The target, an Agenet domain-containing protein from fabids: MRFLKNQKVEVCSKEEGFAGSFYEATILNPLYINGNEVFYKVEYKNLLEENETEPLVENVPQNEIRPLPPPLSNESGFSVNELVDVFANDGWWFGRITGKRGSYFSVYFPTTCDHIEYHVSLLRPHQDWVEQKWISYK

The starting minibinder, 82 residues long: MSELSKEEVREFLEDLEKNDPDFSELAERLRRRRYSRKALAKLLSEFLKGREIPAEVLAEFFKEIGFPGFGVADFEEIYEEL

Folding the sequences together gives this model.
Amino acid sequence: MRFLKNQKVEVCSKEEGFAGSFYEATILNPLYINGNEVFYKVEYKNLLEENETEPLVENVPQNEIRPLPPPLSNESGFSVNELVDVFANDGWWFGRITGKRGSYFSVYFPTTCDHIEYHVSLLRPHQDWVEQKWISYK
Amino acid sequence: MSELSKEEVREFLEDLEKNDPDFSELAERLRRRRYSRKALAKLLSEFLKGREIPAEVLAEFFKEIGFPGFGVADFEEIYEEL
């Protein structure tokens, strides 16, 4: 699948500390390496360069990029064991709901094997992008 | 091998935030700003050089500020690369 210039996407980095995260970015241009591997130069919406004044721009392999997920309604709320993404550190982080306390949910993160409590406004239903199709678990 | 209890980790972190002005400044920067992986790794490496803060304490701090990406194993790896 090809991504277009100015298309909004999410980057799912495989770097340590970012596993299980999805960060919104915009496609700047494709980069072809040795004819077989495709990278895209992307500009992140919320991550900054080391100078802390300019948006981060980097080259990301195509297999770490997905389209923006379609919005899903959360009118039915969230249940224990439901798969979610949590908005934290200006990105989305995959986890599983393990408890509820009013408008707050305890979320287990498999990447750190720990739980953190978040307000429901920071949650979205988790979706996977597999073989150019969205899979919903709701 | 001696591991800190949850209470000991909490006390260590509270002492750092209260009594270590360099950690206090780091904590304020992390609460207000979001960093790329590279920028955060560089900041942490520079701050942790010559210090012996337990990885469990650092992981608890990141949990407190709501940053789910760093656990004990991640900080242990940062220390190994110093």

The site had an aromatic centre and acidic edges. Binder P68 lay against target A88, W93 and F109, with binder F67 and F70 alongside in the same loop. Around them, the binder's basic side chains met target E50, E52 and D114, while its D74 and E77 sat near target E16. All structures and effects on binding here were computed by prediction, not measured. Each mutant was built on the best design so far, the reference, and compared with it.

The first mutation, G69F, replaced a loop glycine that grazed target G17, W93 and T112. The predicted outcome was a decline in binding. The mutant could not be placed reliably, perhaps because the loop needed glycine's small size or backbone freedom.

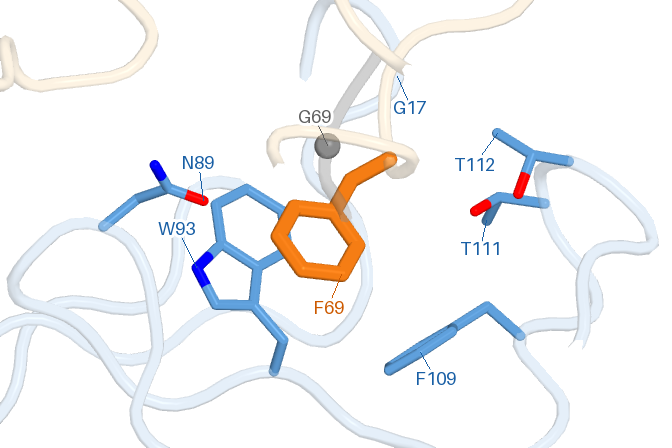
G69F near target G17, W93 and T112, with the old residue gray, the new one orange and target residues blue. These views use one predicted model apiece and draw its polar contacts as dashes; a bond that most other predictions lack is treated as absent in the text.

Y35F/R37E/F67Y altered a hydrogen bond partner of target E52, an arginine against target E16 and F18, and a ring on target N89 and W93. This mutant was predicted to lose affinity. Its position was uncertain, but a glutamate facing E16 was a plausible liability.

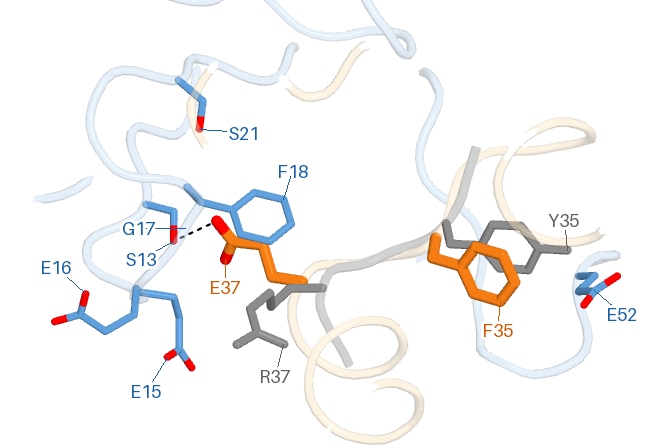
R37E and Y35F with target E16, F18 and E52.

K63L/P68F exchanged the helix 4 lysine paired with target D114 and the proline on the aromatic centre. Carrying both, the binder was modelled to bind worse than the reference. No dependable complex emerged; either the missing charge or the bulkier ring could have been responsible.

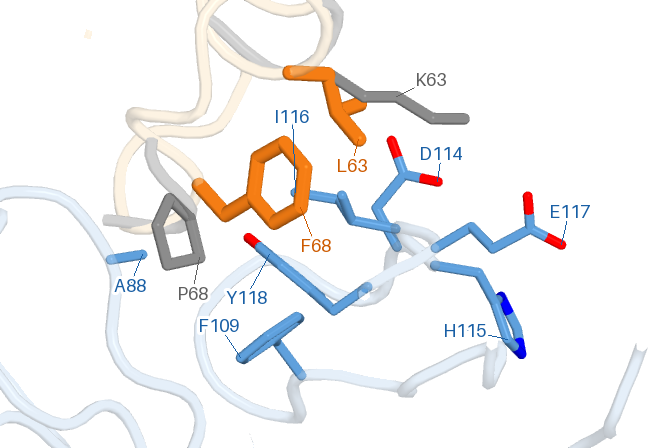
P68F and K63L laid onto the earlier pose, near target A88, F109 and D114.

R34N/F67Q changed two loop residues, the first touching target N89 and D90, the second N89 and W93. Incorporating them reduced predicted affinity and left the docking unresolved. The amides may have covered this surface less well.

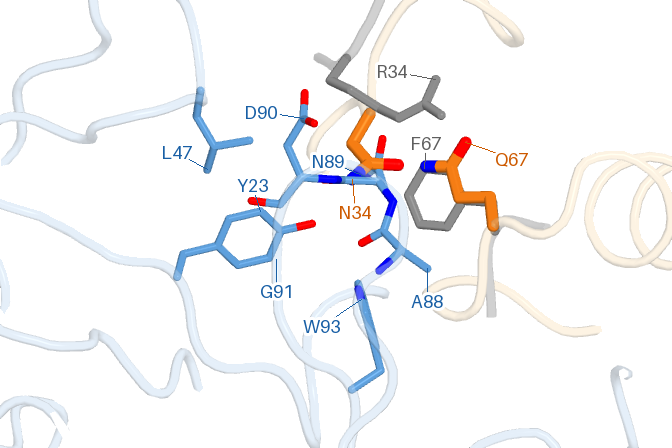
R34N and F67Q laid onto the earlier pose, near target N89, D90 and W93.

In K38R/K63E, the first lysine had no steady partner, while the second lay on target D114 and I116. Computed binding declined. With no trustworthy structure, I could only suspect repulsion between binder E63 and target D114.

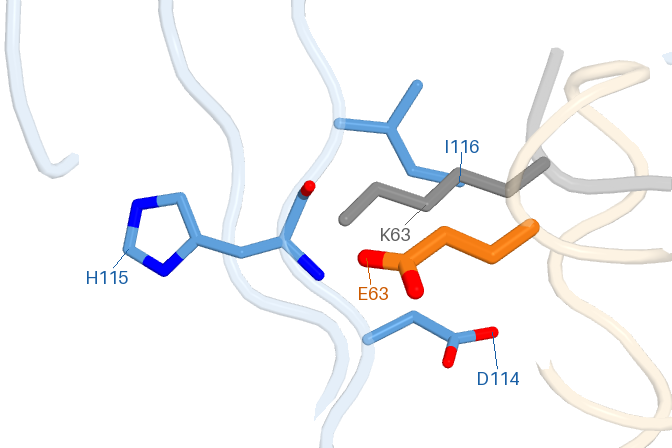
K63E beside target D114, H115 and I116.

S36M enlarged a loop serine that brushed target F18, L47 and L56. The mutant was expected to lose affinity. It found no clear binding position, possibly for lack of room for methionine.

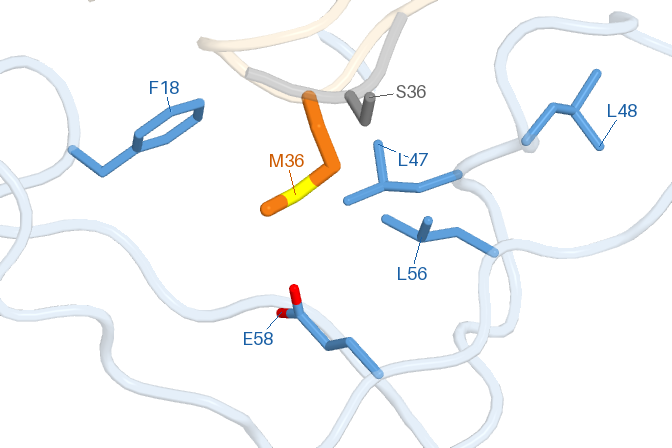
S36M among target F18, L47 and L56.

P68I changed only the proline resting on target A88, W93 and F109. With isoleucine there, the binder was predicted to bind worse, and its placement was unreliable. Hydrophobicity alone seemed insufficient, with proline's compact ring or backbone constraint probably mattering too.

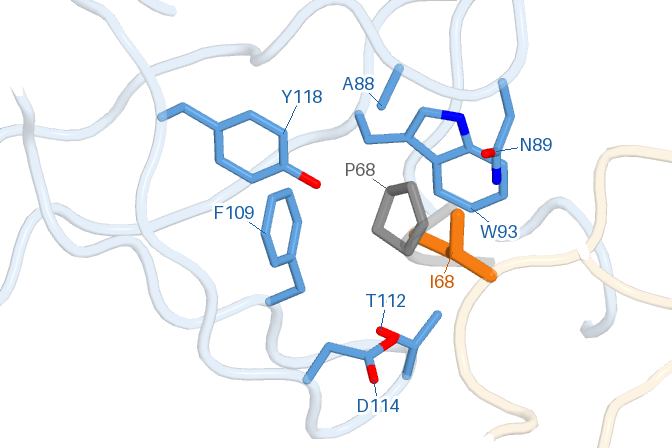
P68I with target A88, W93 and F109.

A39R/D74Q replaced a helix 3 alanine without steady contacts and the helix 5 aspartate near target E16. The pair boosted predicted affinity and became the reference. R39 packed against target E50, Q74 hydrogen-bonded to the backbone of target T111, and binder F67 gained contact with target F18. Both mutations plausibly suited the acidic surface, though their shares could not be separated.

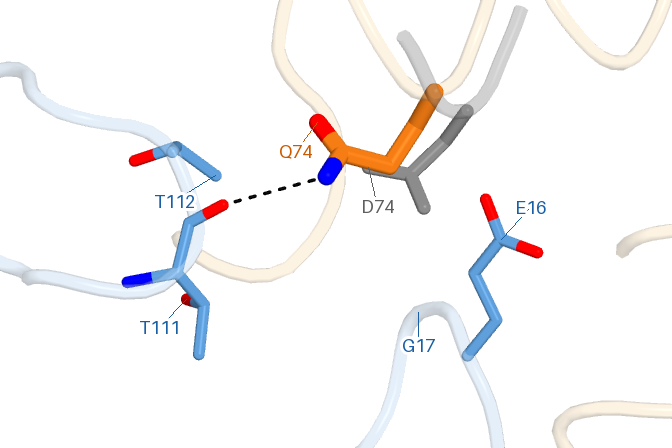
D74Q near target E16, G17 and T111.

G66K added a side chain to a loop residue whose backbone hydrogen-bonded to target Y118. Predicted binding was essentially unchanged, so the reference stayed. K66 kept that bond, lay along target I116 and Y118, and bonded to the E117 backbone. Losses elsewhere, including binder Y35's packing on target E52, may have offset these gains.

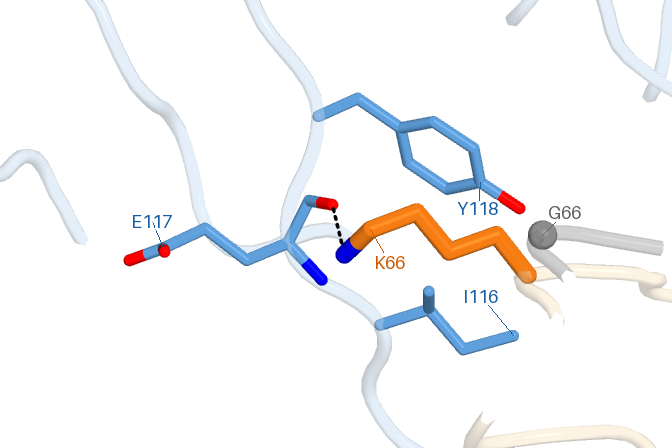
G66K beside target I116, E117 and Y118.

F70R/E77A removed the loop phenylalanine on target G17 and the helix 5 glutamate near target E16. The mutant lost a great deal of predicted affinity and had no convincing pose. Since removing a like charge should have been benign, I suspected F70R.

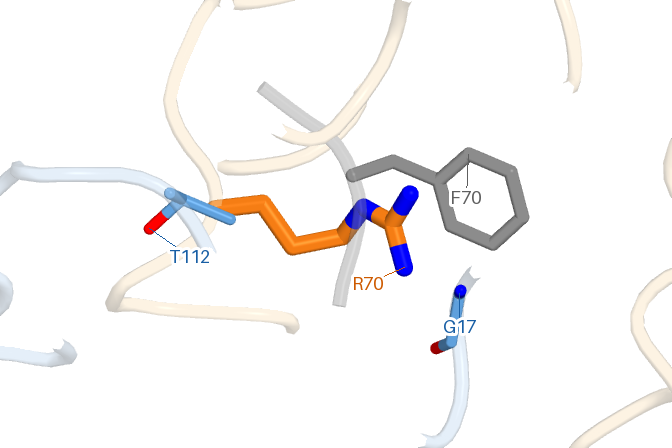
F70R laid onto the earlier pose, near target G17 and T112.

A41K altered a helix 3 position with no regular target contact. Carrying it, the binder was modelled to bind like the reference, and it was not kept. The lysine only skimmed target E16, apparently adding little.

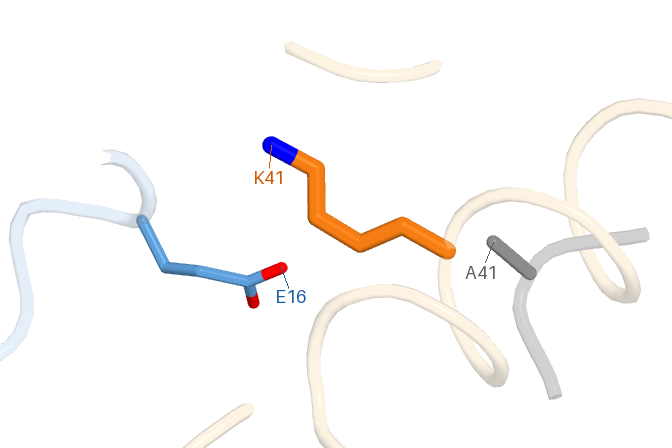
A41K with target E16.

R33G/G66K removed a loop arginine salt-bridged to target E52 and again replaced the glycine bonded to target Y118. Together they raised computed affinity, giving a new reference. K66 made the same contacts as before, while G33 just reached target N89. Because G66K alone had been neutral, the gain probably came from R33G or the combination, perhaps through a more adaptable loop.

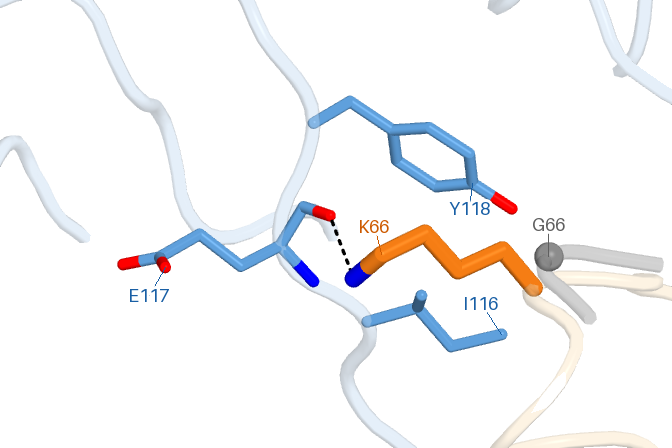
G66K, from the double mutant, with target I116, E117 and Y118.

Y35S/K66A shortened a tyrosine now only lightly touching target L47 and E52, and the lysine along target I116 to Y118. The predicted result was a steep decline. The binder shifted, A66 retained just a slight contact with I116, and binder K63 lost its salt bridge to target D114. A loosened hold on that strand was a likely cause, although Y35S may have contributed.

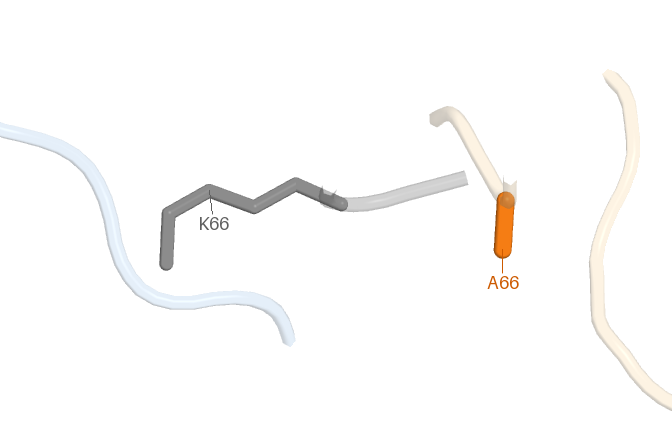
K66A, with the old binder laid onto the new pose.

R39M/F70L replaced an arginine touching target E50 and salt-bridged to E52, and the ring on target G17 and F18. The mutant roughly kept the reference's predicted affinity and was set aside. M39 still met E50 and L70 still met G17, suggesting that neither charge at 39 nor aromaticity at 70 was essential.

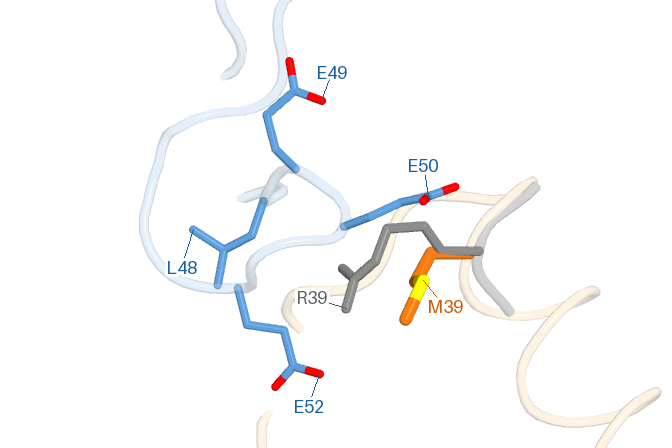
R39M near target L48, E50 and E52.

F47Y added a hydroxyl to a helix 3 residue with no steady target contact. With it, the binder was predicted to bind better, and it became the reference. Y47 made no steady contact either. Binder R34 gained packing on target N46, but the contacts offered no direct explanation.

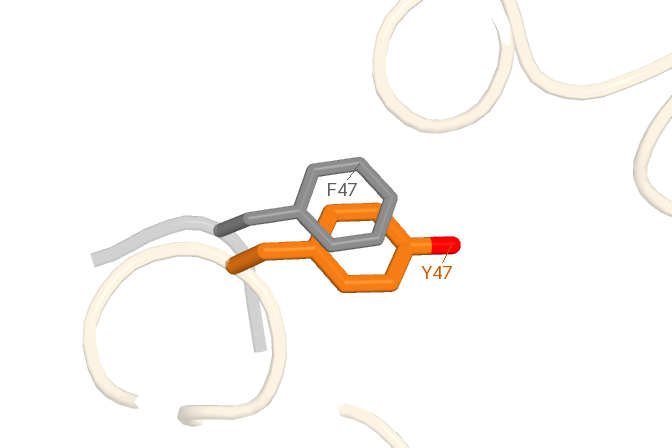
F47Y in the binder, with no target residue close enough to draw.

R29E/L40V changed a helix 2 arginine grazing target E52 and a helix 3 leucine against target F18. Incorporating them lowered expected affinity. Neither new residue held a target contact, and binder R39 and K63 lost their salt bridges. An added acid near E52 may have been unfavorable, though it was not tested alone.

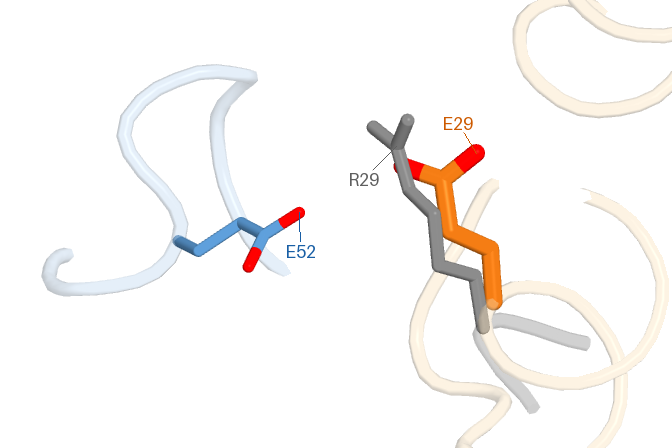
R29E with target E52.

P68R/F70I replaced the proline on target A88, W93 and F109 and the phenylalanine on target F18. Modelled binding fell sharply, with no reliable arrangement of the complex. Given the earlier results with P68I and with leucine at 70, the long, charged arginine was the likelier culprit.

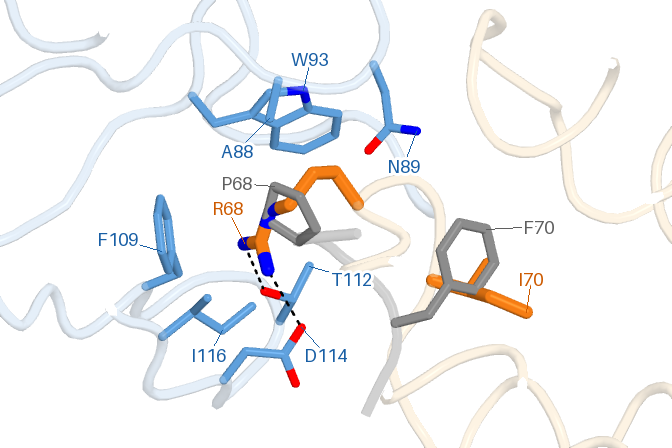
P68R and F70I with target A88, W93 and F109.

R31K/Y35K/L40I involved a helix 2 arginine without a steady partner, the tyrosine brushing target L47 and E52, and the leucine on target F18. The mutant gained predicted affinity and became the reference. K35 formed a salt bridge with E52, K31 remained unengaged, and I40 only grazed target N89. The new bridge was the simplest explanation, though no mutant isolated it.

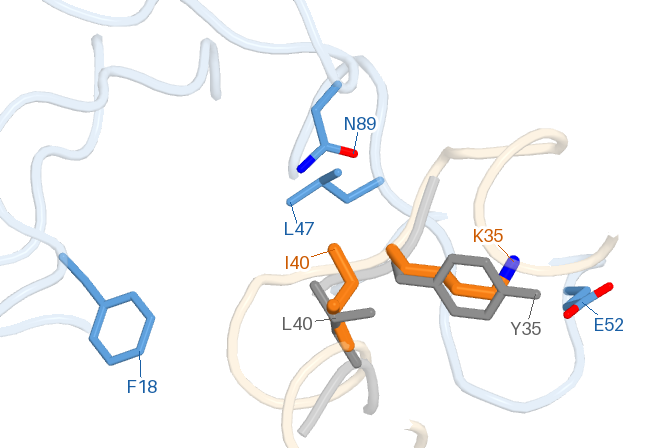
Y35K and L40I with target F18, L47, E52 and N89.

A41K was then made on this reference, where the alanine still lacked a steady contact. Carrying it, the binder was predicted to bind far worse. K41 found no partner, the binder moved, and its R34 traded target N46 and L48 for Y23 and E58. The contacts did not reveal why a previously neutral mutation now displaced the binder.

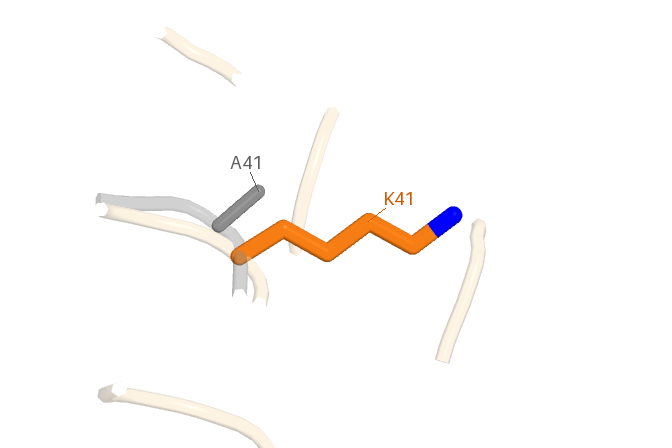
A41K, with the old binder laid onto the new pose.

The best design carried R31K/R33G/Y35K/A39R/L40I/F47Y/G66K/D74Q. It had a confidently modelled interface and was predicted to bind far better than the start.

Its sequence: MSELSKEEVREFLEDLEKNDPDFSELAERLKRGRKSRKRIAKLLSEYLKGREIPAEVLAEFFKEIKFPGFGVAQFEEIYEEL

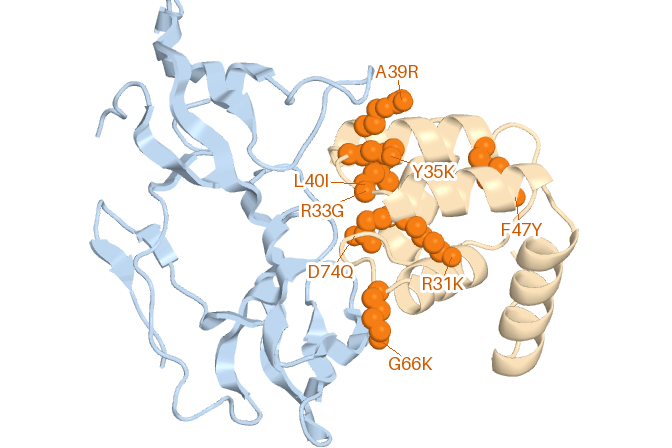
The final complex, with the target pale blue, the binder pale orange and side chains that differ from the start as orange spheres.

For this target, the predictions favored a binder loop with proline at 68 against target A88, W93 and F109, and glycine at 69. Phenylalanine stayed at 67, and position 70, near target G17 and F18, appeared to need a hydrophobic side chain. Around that centre they favored basic or neutral polar residues: binder K35 and K42 paired with target E52 and E50, K63 and K66 along the target strand from D114 to Y118, and Q74 bonded to the backbone of target G17 and T111. Binder R34 and R37 also held target backbone, at N46 and L48 and at F18 respectively, while position 39 seemed to accept arginine or methionine against target E50.

The predictions disfavored replacing binder P68, adding bulk at 36 or 69, and putting lysine at 41 in the final design. Mutants that brought new acids toward the target's acidic edges, put arginine at 70, or shortened 35 and 66 together also fared worse, although each carried more than one mutation.